Minibinder design against S-adenosylmethionine decarboxylase proenzyme

The target is S-adenosylmethionine decarboxylase proenzyme from Pseudomonadota, the precursor of an enzyme of polyamine synthesis. The site is mostly a face of beta strands, with some adjoining loop residues, and mixes hydrophobic, polar and charged side chains.

Target sequence: MDFTGTHLLIDLFGCHGLDDIEVVEATLRETVAAAGATLLELRLHGFGKGQGVTGVAMLAESHISIHTWPEKDYAAADIFLCGRRHDLDAALKALASGLTAERYTEQRLQRGYGVEVPVG

Starting binder, 93 residues: GRDSEAFFLFVRTAASSYATHMEYLLRRNGFDPDDDDEDAPAARDAVAAAFELEDVFPRADPDDYTREELESLLESMHDAHFFLLDLAERRRS

In silico complex, binder last:
């Protein structure tokens, strides 16, 4: 928990462009910019024509990830940002806008609480 | 090389992301192998696989994985996550 930032899980509903890797890439770039974060690396992987996309924006000591399912008009994203100097509200709005989501929900999580590696 | 290492890091980060989302889905929906939900064991196996990758990857050599293996792992996690989403929808109806 020490020195770990806030981890947000975002569910986005009623989305569009979820099978278009260029739309998802542009959305991630806009989200990083809106957050005021520095992009180090961006990679995306498409699961096939008309299928979803997984993308990760690697930031300095942080990340933004997204997974899309066009068959459900749904995307799951998570934002991990270290510190309080980023604009999370702007980031969430950019994310939802880029995918034209009808609505989204967010949850704040603490890293690894209550989950331990099993010991023999 | 450099591109293969970058792809490995991408898959490692994606695996951590998938694991986090799936763990949340398990907790939110009460999937427990001791529950009356016949699909709970399969859901927990998918999550366990994702967490095992997250635990192994910090020590793993990128050269121990082919591109095809890494892509297959991504697809498996994506499908596991979809499975949990679909399961959660069925339980609400």
């Amino acid at each position: 928990m020490d020195f770990t930032g806030t981890h947000l899980l975002i569910d986005l509903f009623g989305c569009h462009g979820l099978d278009d890797i260029e739309v998802v890439e542009a959305t991630l770039r806009e989200t990083v910019a809106a957050a005021g974060a520095t992009l180090l690396e961006l990679r995306l992987h498409g699961f096939g024509k008309g299928q979803g996309v997984t993308g990760v924006a690697m930031l300095a000591e942080s990340h933004i990830s997204i997974h899309t399912w066009p068959e459900k008009d749904y995307a799951a994203a998570d934002i991990f940002l270290c510190g309080r100097r980023h604009d999370l509200d702007a980031a969430l709005k950019a994310l939802a806008s880029g995918l034209t989501a009808e609505r989204y929900t967010e949850q704040r999580l603490q890293r690894g609480y209550g989950v331990e590696v099993p010991v023999g | 090389g450099r591109d293969s290492e970058a792809f490995f890091l991408f898959v490692r980060t994606a695996a951590s992301s998938y694991a986090t989302h799936m763990e949340y889905l398990l907790r939110r929906n009460g999937f427990d192998p001791d529950d009356d939900d016949e699909d709970a064991p399969a859901a927990r196996d998918a999550v366990a696989a994702a967490f095992e990758l997250e635990d192994v990857f910090p020590r793993a050599d990128p050269d121990d994985y082919t591109r095809e293996e890494l892509e297959s792992l991504l697809e498996s996690m994506h499908d596991a996550h979809f499975f949990l989403l679909d399961l959660a929808e069925r339980r609400r109806s």

The binder lays helix 1 across the strands, from target R43 past V56, H67 and D78 to L9 and D11. Helix 3 lies against target H45, F47, W69 and K72. All structures here are modelled, and effects on binding are scored in silico rather than measured. Each mutant is made from, and compared with, the best design so far, called the parent sequence.

P33A changes a binder loop proline that has no stable contact with the target. Computed binding goes up, and the change enters the parent sequence. A33 has no stable contact either, so the interface does not explain the gain. Removing the proline ring may let the loop settle differently.

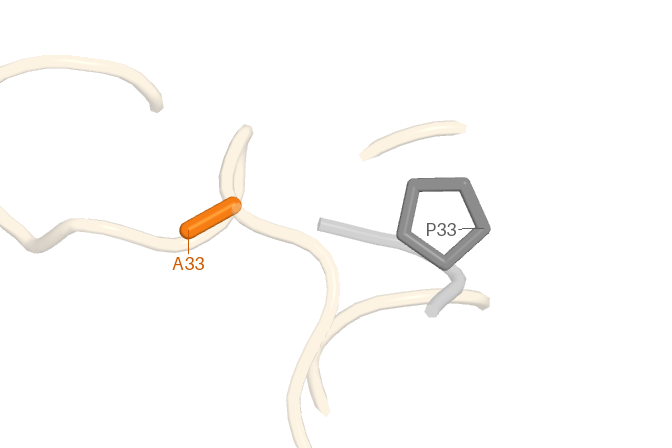
P33A with the old binder laid onto the new pose, old side chain gray and new one orange; no target residue (blue in close-ups) is near enough to be drawn. Dashes in these pictures mark polar contacts in a single prediction; the text follows the consensus of the predictions, so the two can differ.

F7L+R27Y alters two helix 1 residues at the rim, where F7 grazes target R43 and R27 grazes target E116. The pair is predicted to be harmless, and the parent sequence stays. L7 still only brushes R43, and Y27 brushes target P118 instead. Contacts this faint probably contribute little with either side chain.

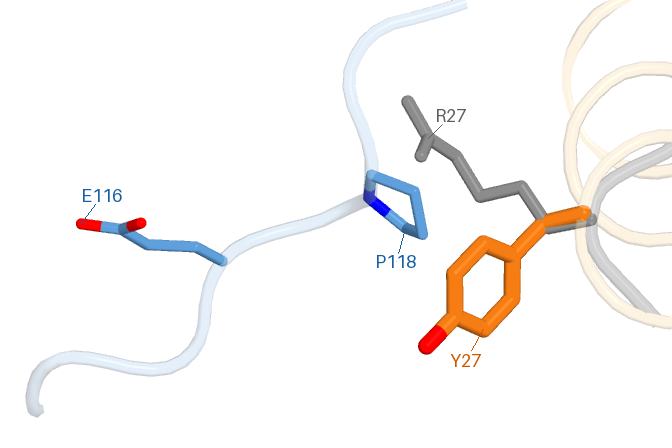
R27Y with target E116 and P118.

H21W+H78Y replaces a histidine in each contact helix. Binder H21 rests on target L9, A76, A77 and D78, with hydrogen bonds to D78 and the A77 backbone. Binder H78 rests on target F47 and W69, with hydrogen bonds to W69 and the T68 backbone. Computed binding is about level, and neither change is kept. Y78 reproduces the histidine's contacts. W21 loses the hydrogen bonds and the D78 contact but reaches target I10 and D11. Elsewhere, binder Y18 comes off target W69 and binder L85 off target K72. The larger rings may recover in packing roughly what is lost.

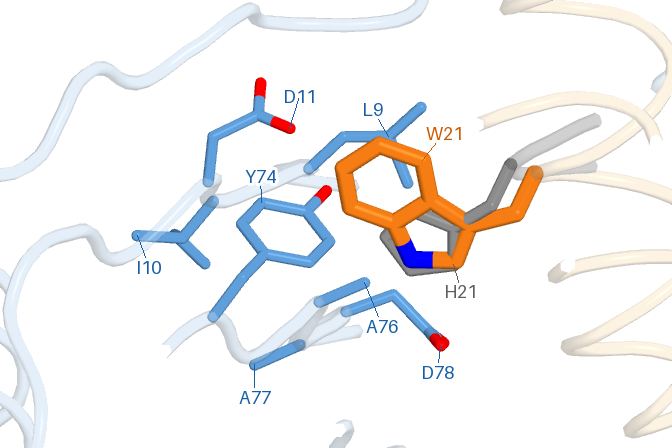
H21W with target L9, I10, D11, Y74, A76, A77 and D78.

S17V changes a serine in helix 1 that hydrogen-bonds to target H67 and D78. Computed binding goes down sharply, and the mutant is dropped. V17 presses against target S65, H67 and D78 but has no hydroxyl to offer them. Binder H21 also loses its hydrogen bond to D78 and binder T13 its packing on target H63, although binder H78 gains a backbone hydrogen bond to target W69. The likely cost is that a branched, nonpolar side chain covers a histidine and a carboxylate without satisfying them, and disturbs its neighbors too.

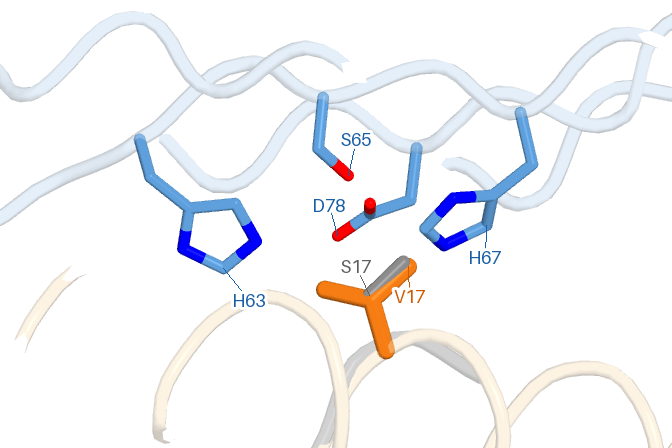
S17V with target H63, S65, H67 and D78.

E54N swaps an acid for an amide in helix 2, at a position with no lasting target contact. The mutant ties with the parent sequence by the score and is set aside. N54 makes no lasting contact either, so the charge here appears to matter little.

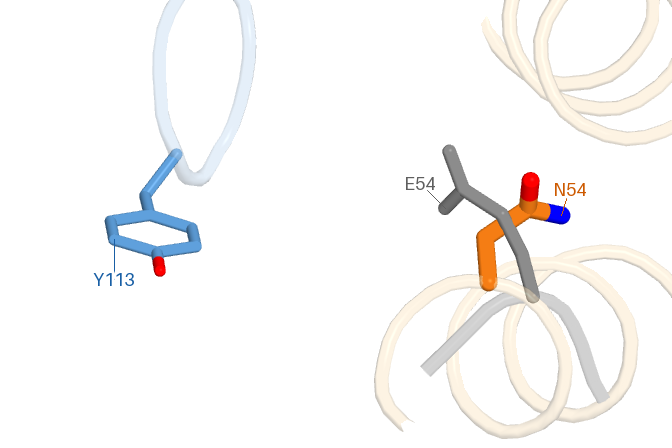
E54N with target Y113.

H78M+E89Y changes two residues of helix 3. Binder H78 packs and hydrogen-bonds in the target's F47, T68 and W69 region, and binder E89 forms a salt bridge with target K72. The mutant is far inferior by the score and is discarded. The model cannot place it on the target with confidence, so there are no new contacts to interpret. Methionine lacks the ring and hydrogen-bonding ability that histidine and tyrosine share, and tyrosine at 89 lacks the charge that pairs with lysine. Either loss, or both, could be responsible.

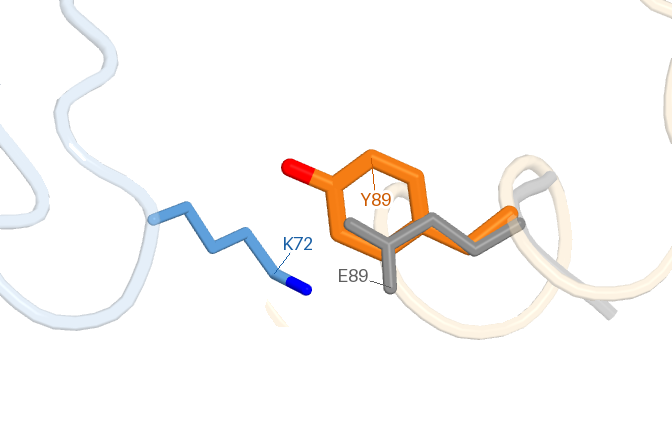
E89Y with target K72, the mutant laid onto the earlier design's pose.

A6I+P58A combines a change early in helix 1, where A6 only just reaches target E41 and R43, with one in helix 2, where P58 has no stable target contact. The pair is predicted to be helpful, and both changes join P33A in the parent sequence. I6 packs against E41 and R43, binder R2 gains a salt bridge with E41, and A58 stays off the interface. Isoleucine plausibly fills space along the aliphatic stems of the charged side chains, while alanine may suit helix 2 better than proline. Neither change is tested alone, so the gain belongs to the pair.

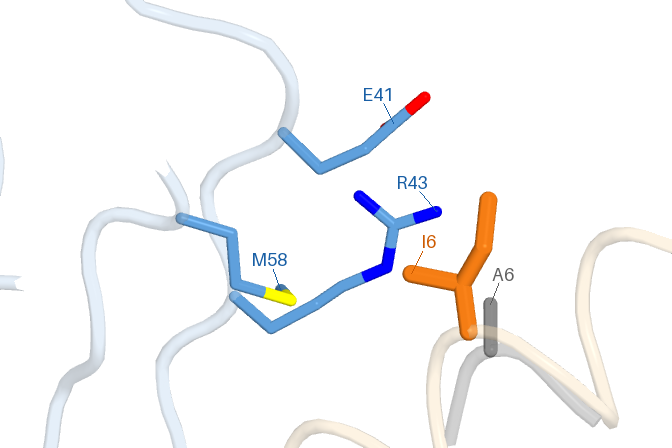
A6I with target E41, R43 and M58.

S16E puts an acid in helix 1, where S16 does not engage the target despite being next to S17. Computed binding holds steady, and the serine stays. E16 finds no partner either. Adjacent residues in a helix point about 100 degrees apart, which probably explains how a tolerant position can sit beside a sensitive one.

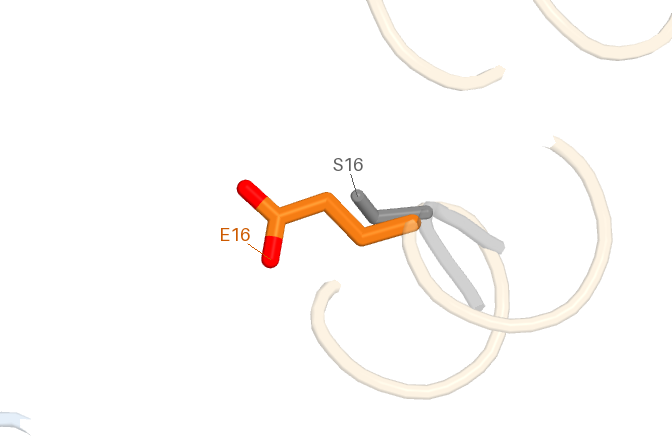
S16E, with no target residue near enough to be drawn.

T13I changes a helix 1 threonine that lies on target V56 and H63. It is predicted to be harmless but is not adopted. I13 keeps those contacts and adds target M58, which binder I6 now packs against as well. Isoleucine is branched like threonine and suits this largely hydrophobic patch, yet the added packing brings no clear predicted gain.

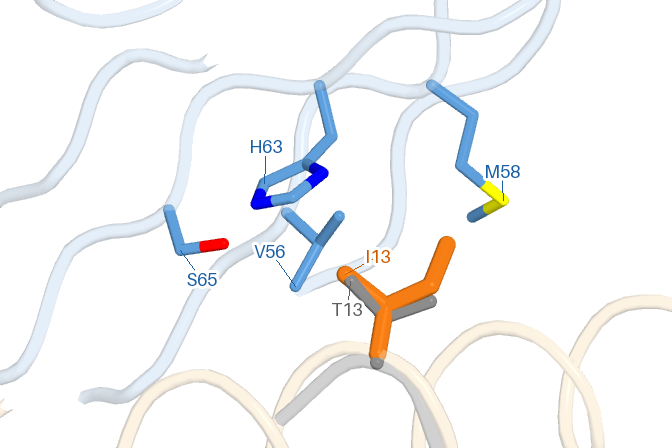
T13I with target V56, M58, H63 and S65.

Y24A+D86E shortens a helix 1 tyrosine that lies on target L9 and Q107, and lengthens a helix 3 aspartate that is salt-bridged to target K72. The score rates the mutant about equal to the parent sequence, which is retained. A24 hardly reaches L9 and Q107, and binder H21 stops packing on target D78. E86 preserves the salt bridge and also packs along K72. The tyrosine may be dispensable, or the longer acid may make up for its loss.

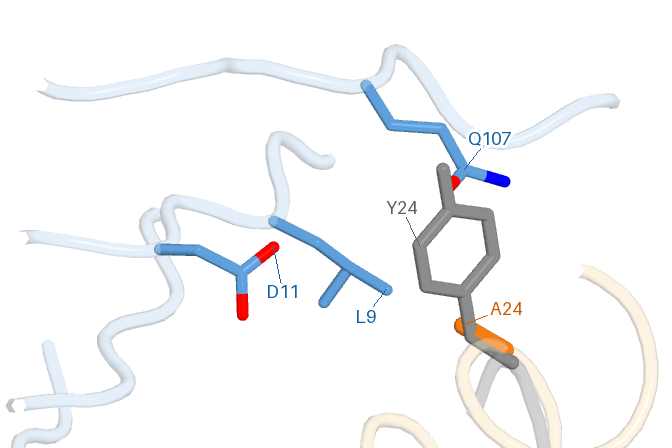
Y24A with target L9, D11 and Q107.

F7Y+S16E changes two helix 1 residues, neither in stable contact with the target in the current parent sequence. Computed binding barely moves, and the pair is left out. Y7 skims target H45, and E16 again has no stable contact. Both positions seem too peripheral for these changes to count.

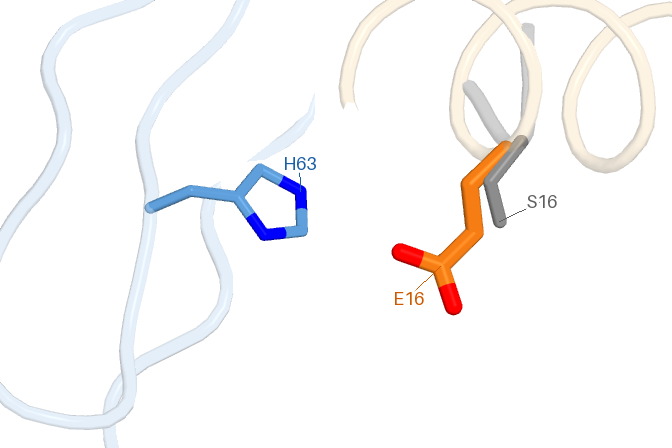
S16E with target H63.

Y24A+S72A again removes the ring that covers target L9 and Q107, this time along with a helix 3 serine that has no lasting target contact. The pair is predicted to be neutral and is not carried forward. A24 touches its neighbors only lightly, and A72 stays clear of the target. With no new contact to compensate, this strengthens the inference that binder Y24 contributes little.

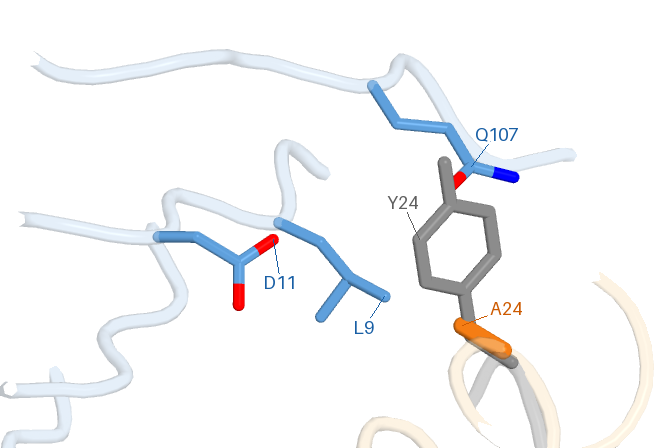
Y24A with target L9, D11 and Q107.

T20L enlarges a helix 1 residue that packs on target L9. The mutant is on a par with the parent sequence by the score, so threonine remains. L20 holds on to L9 and extends to target H7. There seems to be room here for a larger hydrophobic side chain, but little reward for it.

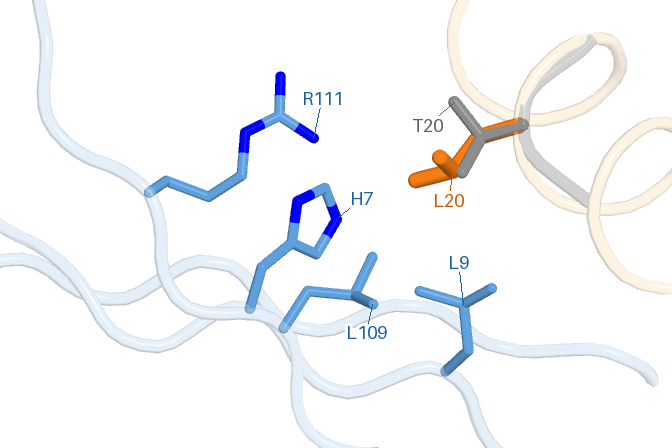
T20L with target H7, L9, L109 and R111.

R2L+L9I acts on the early part of helix 1, where binder R2 forms the salt bridge with target E41 and binder L9 lightly touches target M58. Computed binding is essentially unchanged, and neither change is taken up. L2 loses the salt bridge and has no stable contact, while I9 packs more fully on M58. The effects may cancel, or both may be small, as is common for an exposed salt bridge near a chain end.

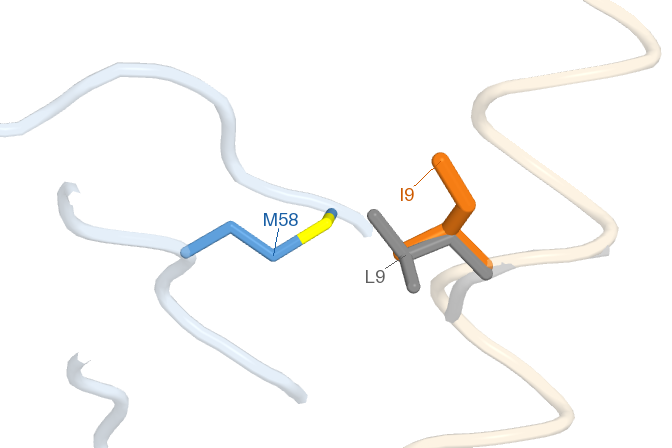
L9I with target M58.

L9E puts a charge in place of that same binder leucine at the edge of target M58. The change is predicted to be harmless, and the parent sequence stands. E9 touches M58 just as lightly. A buried acid beside methionine would usually be costly, so this position is probably exposed enough to keep the carboxylate in water.

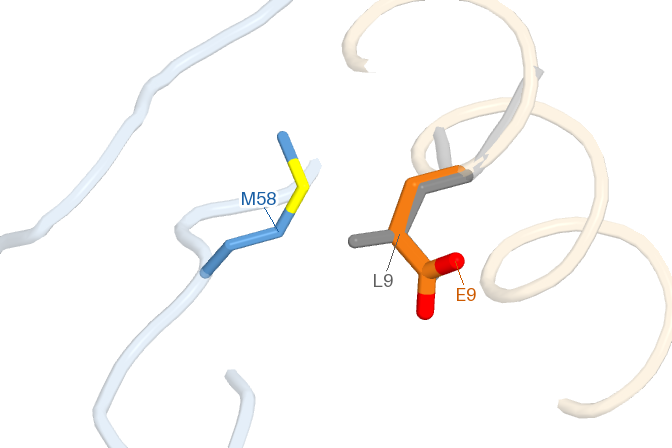
L9E with target M58.

E75A trims a helix 3 glutamate that packs on target F47. Computed binding stays about where it is, and the change is not kept. A75 still packs on F47, which suggests that the contact needs only the part of the side chain nearest the backbone.

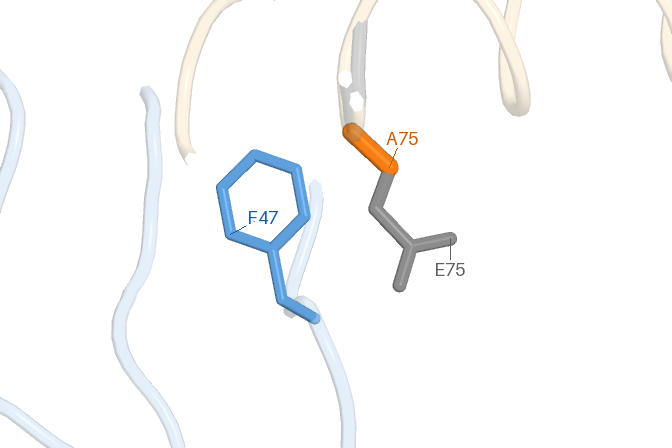
E75A with target F47.

Y18N+E75W changes that glutamate on target F47 together with binder Y18 in helix 1, which hydrogen-bonds to target T54 and H67 and packs on H67 and W69. The mutant is neither superior nor inferior by the score, and the parent sequence is retained. N18 keeps only a faint touch on H67, W75 packs on F47, and binder H78 loses its hydrogen bond to the target T68 backbone. The contacts do not readily explain why these losses cost so little. Tryptophan may compensate against F47, or Y18 may matter less than its contacts suggest.

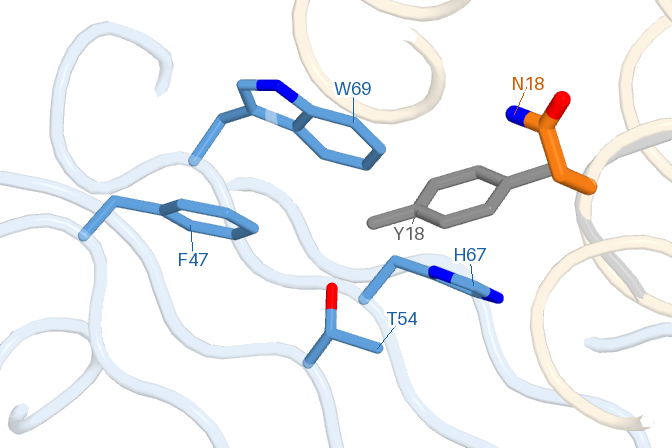
Y18N with target F47, T54, H67 and W69.

The best design overall carries A6I+P33A+P58A. Its computed binding is far above that of the starting binder, and its interface is modelled with confidence.

Final sequence: GRDSEIFFLFVRTAASSYATHMEYLLRRNGFDADDDDEDAPAARDAVAAAFELEDVFARADPDDYTREELESLLESMHDAHFFLLDLAERRRS

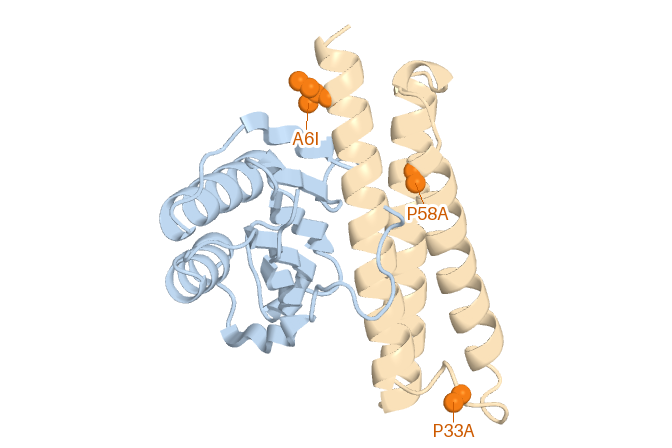
The final complex, with the target pale blue, the binder pale orange and the side chains that differ from the start as orange spheres.

Against this target, the predictions favor a small hydrogen-bonding side chain at binder position 17, serine here, facing target H67 and D78. On helix 3 they favor keeping a polar aromatic residue at 78, histidine or tyrosine, against target F47 and W69, with acids at 86 and 89 beside target K72. Valine at 17 and the combination H78M+E89Y are the changes to avoid.

The rest of the modelled interface includes binder F10 on the strands around target R43 to H45 and V56, L74 on target H45 and F47, and H81, F82 and L85 around target W69. Binder D3 and R28 form salt bridges with target R43 and D11. None of these binder residues is varied, so their importance is inferred from contacts alone. Binder position 21 accepts histidine or, alongside H78Y, tryptophan, and positions 7, 9, 13, 16, 20, 24 and 75 tolerate the changes tried without a clear gain. The predictions also favor alanine over proline at 33, and isoleucine at 6, against target E41 and R43, together with alanine at 58, so positions away from the interface deserve attention too.